# Tuning a nanobody against a DUF721 protein

Our starting design was a 124-residue nanobody, modelled against a DUF721 domain-containing protein from a Bacteroidales bacterium. Every structure and binding outcome here was computed, not measured.

Target, possibly a single domain: MKRTEPQSIGEVMRQAIDSLNMREGLDKARAVDAWQKIAGQHLGAACGRPTVRGNMLIIPVDSAALRQELNLRRSSILRDINARVGSEIISEIRFVGTRKPWA

Starting nanobody: QVQLQESGGGLVQAGGSLRLSCAASGRTFSTYAMGWFRQAPGKEREFVAAIDRSGGSTYDADSVKGRFAISRDNAKNTVYLQMNSLKPEDTAVYYCAAGRSLLGYDSEYFYDYWGQGTQVTVSS

A model of the two together, with the target as the first chain:
Amino acid sequence: MKRTEPQSIGEVMRQAIDSLNMREGLDKARAVDAWQKIAGQHLGAACGRPTVRGNMLIIPVDSAALRQELNLRRSSILRDINARVGSEIISEIRFVGTRKPWA
Amino acid sequence: QVQLQESGGGLVQAGGSLRLSCAASGRTFSTYAMGWFRQAPGKEREFVAAIDRSGGSTYDADSVKGRFAISRDNAKNTVYLQMNSLKPEDTAVYYCAAGRSLLGYDSEYFYDYWGQGTQVTVSS
């Protein structure tokens, strides 16, 4: 389709924002998928369903010992996730407890 | 610190057997959990088997369960992978690895030291 006259600045900005939001959503989904491939079958079963909040990948881990071991390896895991996604959409990984620390 | 060297790879007919060995150097071999991983051409490295520091607990990937057995001899600083009923799909470079725990035994990120690998080729 060929446009003979520019449209409003608001229309162009809206299209750019929609494109960025779609790409960001796809990259976040790819980050979750990358974690699942990295974790494998056993480790993945020991972790809960990952979520993304802003640029943070949150992975529930009930075992405190496992959470500590994963935290020691956080930087290498993050680097691999972003390499697999092809962008640095995730800036932080948090391995969190699945039970509330309520007592 | 530990250094690892695999051996025992080679060419074998489908249905055959091989025994891989992984010799470890260093003073603390008996304090490490050990694992075997493999990587076929064009594929990601995948977990094969793991064994705790004493040899009391072992774990196998579903794809090799009943066919492969990991074992260790701490007096000889050696871990083994007995591979039976080999299939062409088992063709890969096999890596020995050492880590501090088995909490994530099927993830390469839990292994701190790696061997150079030994090629296993299973012909049909």

Numbering runs sequentially along each chain rather than following an antibody scheme. The nanobody sat on the target mainly through its CDR3 loop. Leu103, Tyr109 and Phe110 covered largely hydrophobic surface, while Tyr105 and Asp106 met the target around His42. From the framework, Glu44 formed a salt bridge with target Arg84, and Asp62 hydrogen-bonded to target Gln41.

Each step mutated the working design, the best one so far.

## 1. Asp106→Phe + Tyr109→Leu

The Asp106→Phe + Tyr109→Leu variant was predicted to bind the target worse. Asp106 had hydrogen-bonded to the backbone of target Gln41, His42 and Leu43, which a phenyl ring cannot do. Tyr109 had covered target Ile38, Ser76 and Ile77 and hydrogen-bonded to Asp80. The variant had no reliable pose, and either mutation could have been responsible.

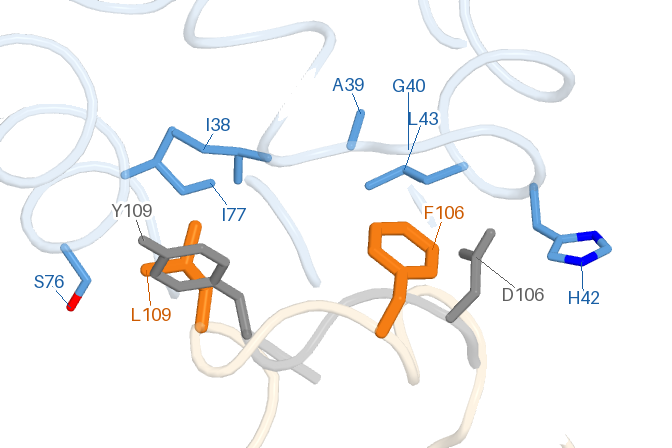
Asp106→Phe + Tyr109→Leu near target Ile38, His42 and Ile77, with old side chains gray, new ones orange and target residues blue. Throughout, dashed lines are the polar contacts of just the one model drawn; a bond that most other predictions lack is treated as absent in the text.

## 2. Tyr105→Trp + Asp106→Asn

Introducing Tyr105→Trp + Asp106→Asn decreased the binder's predicted affinity. Both original residues had rested against target His42, and the variant could not be placed with confidence. Asparagine keeps aspartate's shape but loses its charge, perhaps weakening the backbone bonds, though the bulkier tryptophan might also have interfered.

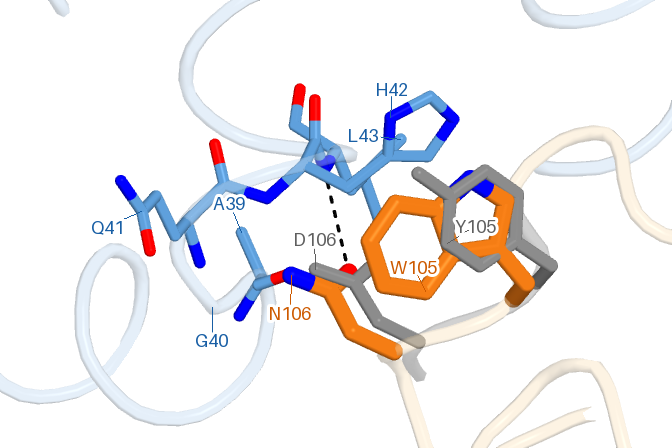
Tyr105→Trp + Asp106→Asn beside target Gln41, His42 and Leu43.

## 3. Asp106→Arg

Asp106→Arg, compared with the working design, was predicted to reduce affinity, and it left the pose uncertain. Backbone NH groups suit a short hydrogen-bond acceptor such as aspartate. Arginine, a long, positive donor, was probably a poor match for this stretch of the target.

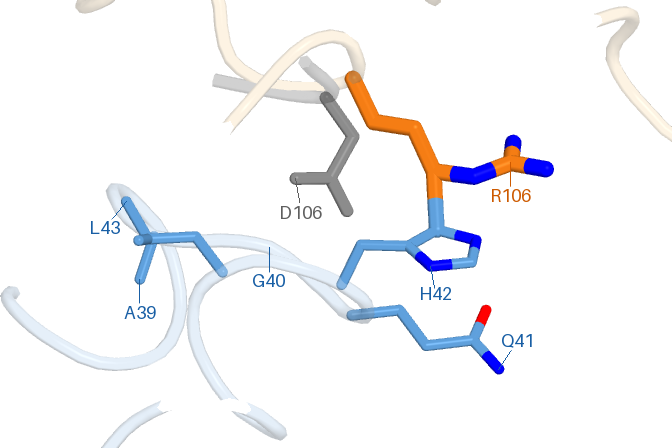
Asp106→Arg alongside target residues Ala39 to Leu43.

## 4. Tyr105→Phe + Asp106→Thr

Taken as a pair, Tyr105→Phe + Asp106→Thr appeared to disfavor binding in the model. No dependable pose emerged. Phenylalanine kept the ring that had met target His42, so I would suspect the missing carboxylate at 106, although this step could not separate the two.

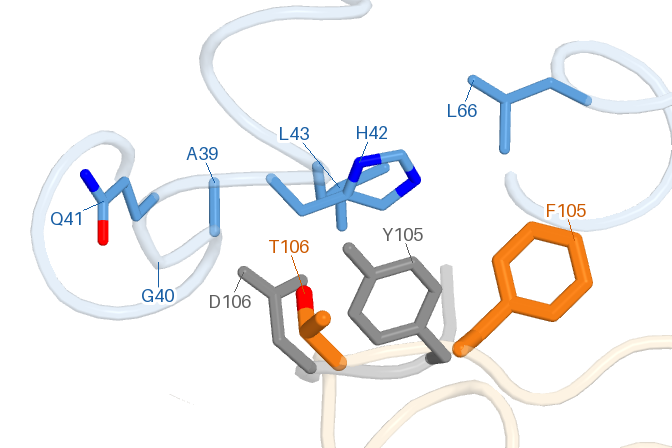
Tyr105→Phe + Asp106→Thr near target Gln41, His42 and Leu43, with the variant laid onto the earlier design's pose.

## 5. Ser101→Tyr + Phe110→Val

The Ser101→Tyr + Phe110→Val variant was expected to bind more weakly. Ser101 had only grazed target Glu69, whereas Phe110 had lain against target Leu66, Glu69, Leu70 and Arg73. Valine may have underfilled that space, or tyrosine may have crowded the loop. The model was too uncertain to say.

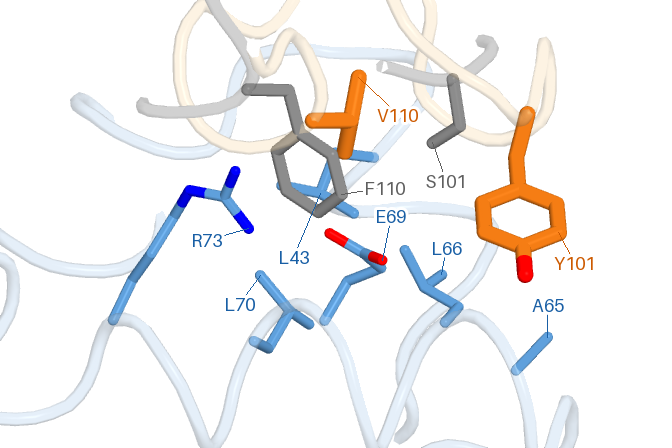
Ser101→Tyr + Phe110→Val by target Leu66, Glu69, Leu70 and Arg73.

## 6. Leu103→Ser

Introducing Leu103→Ser lowered the computed affinity. Leucine had nestled against target Ala65 and Leu66, and with serine no convincing pose remained. A small polar side chain presumably gave that greasy patch too little cover.

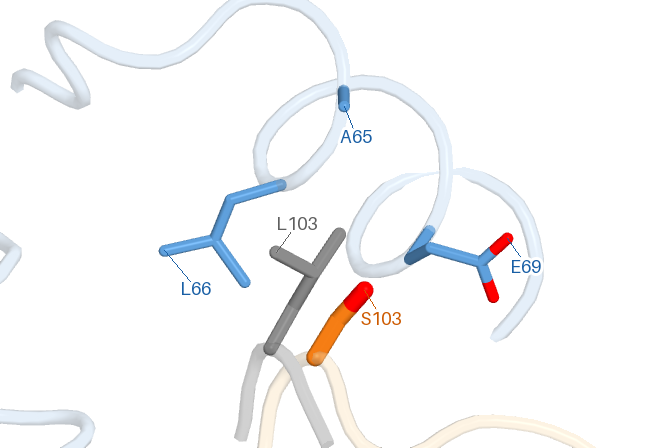
Leu103→Ser next to target Ala65, Leu66 and Glu69.

## 7. Arg100→Glu + Tyr109→Pro

Against the working design, Arg100→Glu + Tyr109→Pro was predicted to reduce affinity. Arg100 had made no lasting target contact, but Tyr109 had supplied a ring and a backbone hydrogen bond to target Arg73. Proline lacks the aromatic surface and constrains the backbone. That could explain the unresolved pose, though the charge reversal may have contributed.

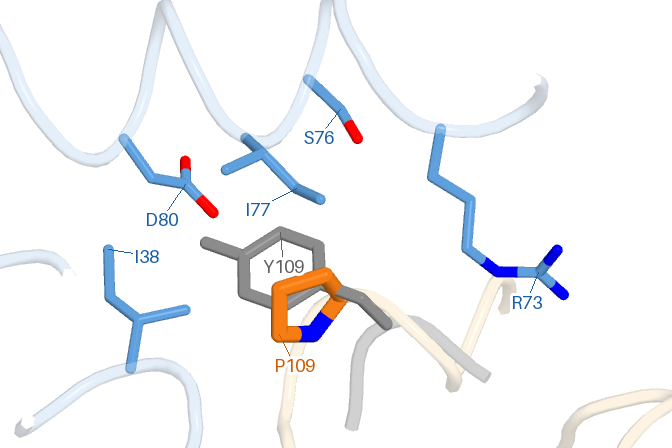
Tyr109→Pro among target Ile38, Arg73, Ser76, Ile77 and Asp80.

## 8. Leu103→Phe

Taken on its own, Leu103→Phe appeared roughly neutral for predicted binding. The ring kept target Ala65 and Leu66 and reached Glu69. Meanwhile, binder Asp62 lost its bond to target Gln41, and Asp106 loosened its hold on target His42 and Leu43. Gains and losses may have cancelled, and the starting sequence remained the working design.

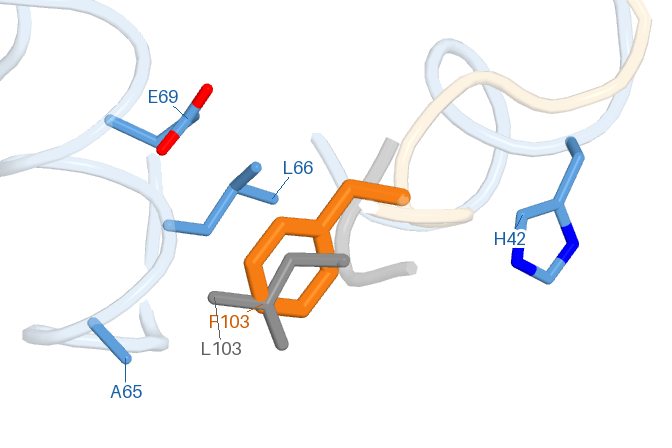
Leu103→Phe near target His42, Ala65, Leu66 and Glu69.

## 9. Gly104→Asp

The Gly104→Asp variant was predicted to bind far worse. Glycine had just brushed target Leu43, and with aspartate the binder found no trustworthy placement. A negative charge was perhaps unwelcome between that leucine and the target's acidic Glu69.

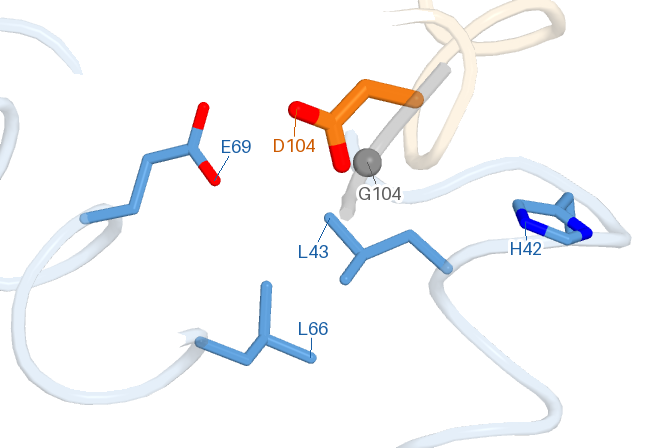
Gly104→Asp with target His42, Leu43, Leu66 and Glu69.

## 10. Ser107→Lys + Phe110→Ser

Introducing Ser107→Lys + Phe110→Ser sharply decreased predicted affinity. Ser107 had sat lightly against target Ile38, Ala39 and Leu43, an unpromising home for a long, charged lysine. Serine at 110 also removed the ring from target Leu66 and Leu70. Either could have cost the variant a well-defined pose.

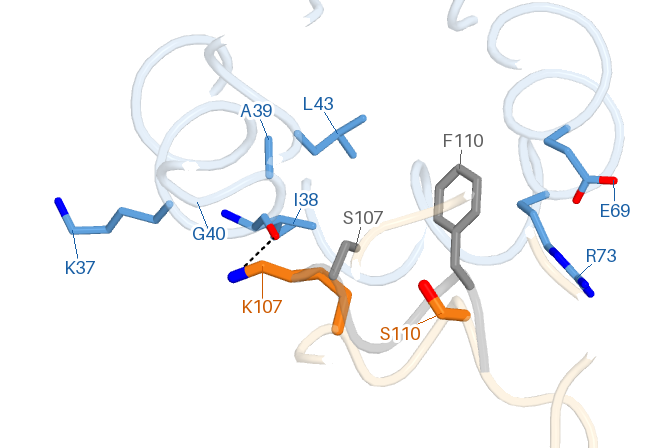
Ser107→Lys + Phe110→Ser near target Ile38, Ala39, Leu43 and Arg73.

## 11. Phe110→Trp

Phe110→Trp, compared with the working design, was predicted to enhance affinity. Tryptophan kept target Leu70 and Arg73, traded Leu66 and Glu69 for Leu43, and hydrogen-bonded to the backbone of Ile38. The indole's size and its NH donor probably both helped.

The pose shifted too. Binder Ser107 gained a bond to the backbone of target Lys37, while the framework links from Glu44 and Asp62 disappeared. This became the working design.

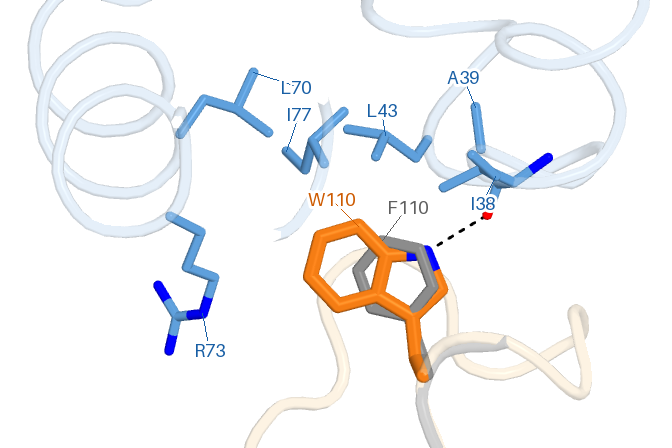
Phe110→Trp among target Ile38, Leu43, Leu70 and Arg73, with the old binder laid onto the new pose.

## 12. Leu103→Trp + Tyr109→Phe

Taken together, Leu103→Trp + Tyr109→Phe appeared to favor binding in the model. In the shifted pose, Leu103 had lain against target Glu69 and Arg73. Trp103 instead covered target Leu43, Leu66 and Glu69, with its backbone bonded to His42 and Leu43.

Phe109 gave up tyrosine's bond to target Arg84 and settled against Ile38, Ser76, Ile77 and Asp80. Binder Glu44 also gained a salt bridge with target Lys37. Neither mutation could be credited alone, and both were carried forward.

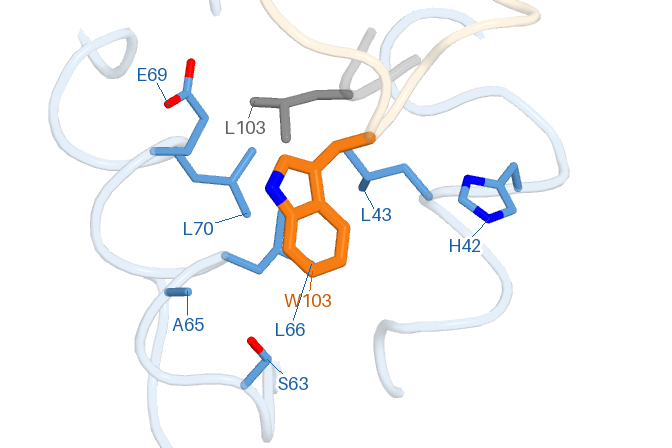
Leu103→Trp beside target His42, Leu43, Leu66 and Glu69.

## 13. Trp103→Gly + Phe109→Tyr

The Trp103→Gly + Phe109→Tyr variant was expected to bind much more weakly. Glycine preserved the backbone bonds but lost all the side-chain packing, and binder Glu44 lost its salt bridge. Tyr109 added hydrogen bonds to target Ser76 and the Ile77 backbone, yet these did not rescue the pair. The missing indole seemed the likelier cause.

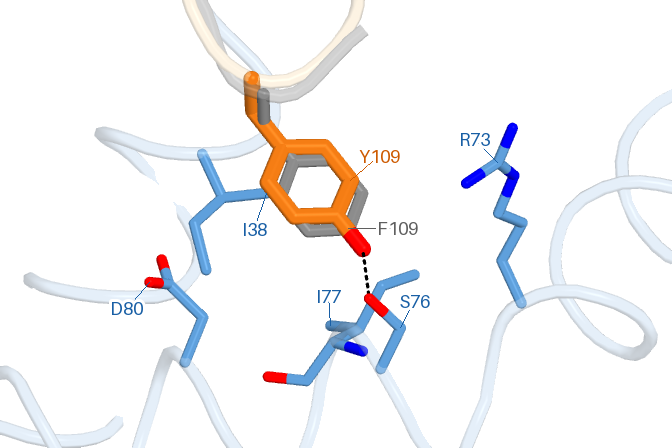
Phe109→Tyr against target Ile38, Ser76, Ile77 and Asp80.

## 14. Gly104→Leu

Introducing Gly104→Leu increased predicted affinity. Where glycine had skimmed target Ala39 and Leu43, leucine bonded to target His42 through its own backbone. Binder Tyr59, in CDR2, and Trp103 also gained contacts with His42, and the backbone of Leu102 bonded to target Glu69. Tyr105 left His42, and Trp103 lost its backbone bond to target Leu43.

The new side chain made no clear contact, so it may have worked by reshaping the loop, without the charge that aspartate had brought. It joined the working design.

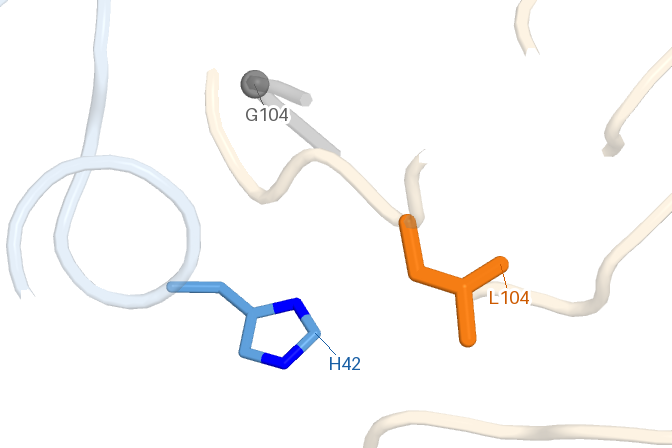
Gly104→Leu beside target His42, with the old binder laid onto the new pose.

## 15. Ser101→Asn

Relative to the working design, Ser101→Asn was predicted to reduce affinity greatly. Serine had been only marginally in touch with target Glu69, and asparagine made no stable contact. However, the contacts just gained by Tyr59, Leu102 and Trp103 vanished, while binder residues 104 to 106 repacked around target His42 and Leu43. A small residue at 101 may have supported the loop's shape.

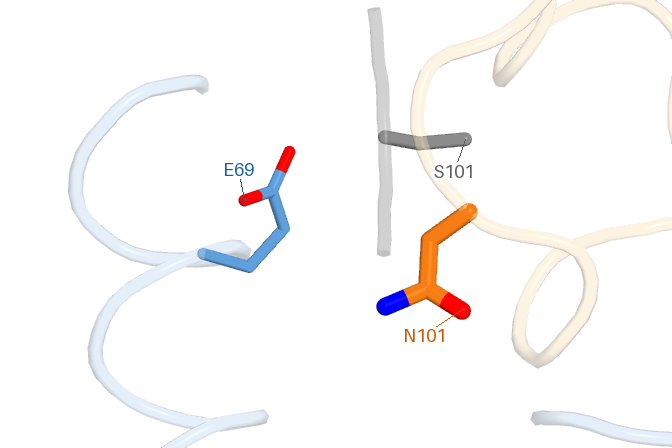
Ser101→Asn near target Glu69.

## 16. Ser107→Val + Asp112→Lys

As a pair, Ser107→Val + Asp112→Lys appeared to strongly disfavor modelled binding, with no credible pose. Valine lacked the hydroxyl that had bonded to the backbone of target Lys37 and Ile38. Lysine put a like charge where Asp112 had formed a salt bridge with target Arg73. Either loss could have mattered.

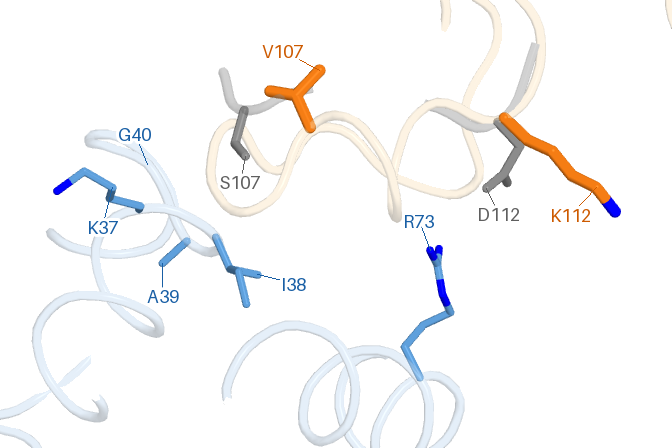
Ser107→Val + Asp112→Lys near target Lys37, Ile38 and Arg73, with the variant laid onto the earlier design's pose.

## 17. Trp110→Tyr

The Trp110→Tyr variant was predicted to bind far worse. Tyrosine still met target Ile38 and Arg73, but lost Leu70, Ile77 and the bond to the Ile38 backbone. Binder Trp103 also lost its backbone bond to target Glu69, and Asp112 its salt bridge. A single ring apparently could not replace the indole.

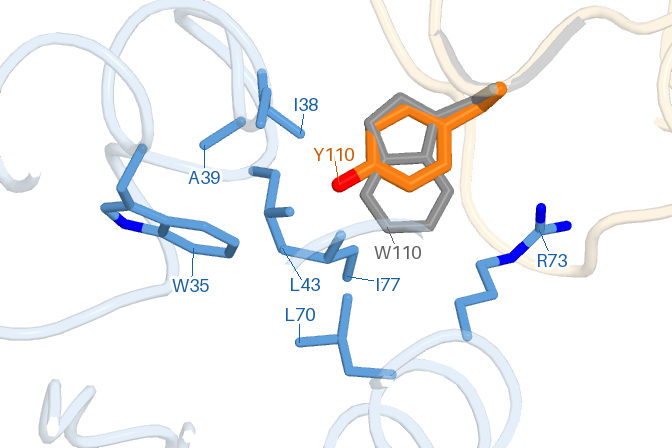
Trp110→Tyr among target Ile38, Leu70, Arg73 and Ile77.

## What this target wants from a binder

The best design came from step 14 and carried Leu103→Trp + Gly104→Leu + Tyr109→Phe + Phe110→Trp. Its modelled interface was confident, and it was predicted to bind far better than the start.

Final nanobody: QVQLQESGGGLVQAGGSLRLSCAASGRTFSTYAMGWFRQAPGKEREFVAAIDRSGGSTYDADSVKGRFAISRDNAKNTVYLQMNSLKPEDTAVYYCAAGRSLWLYDSEFWYDYWGQGTQVTVSS

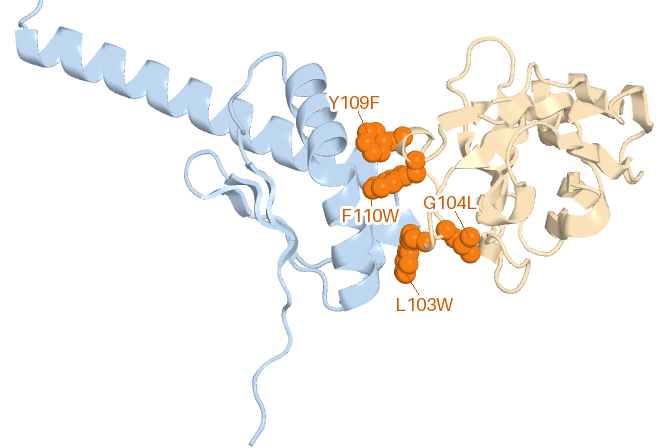
The whole final complex, with the target pale blue, the binder pale orange and side chains that differ from the start as orange spheres.

The predictions favored large aromatic side chains against the target's helices. The clearest case was tryptophan at binder position 110, covering target Ile38, Leu70, Arg73 and Ile77 while bonding to the Ile38 backbone. Trp103, over target His42, Leu43, Ala46 and Leu66, and Phe109, by target Ile38 and Ile77, were favored as a pair.

Around those rings, the models favored short polar side chains: Asp106 and Ser107 for the target backbone between Lys37 and His42, and Asp112 opposite target Arg73. Of these, only Asp106 was tested alone. Leucine at 104 and serine at 101 seemed to matter through loop shape.

The predictions argued against shrinking 103 or 110, replacing the carboxylate at 106, placing a negative charge at 104 or enlarging 101, even though that last position hardly met the target.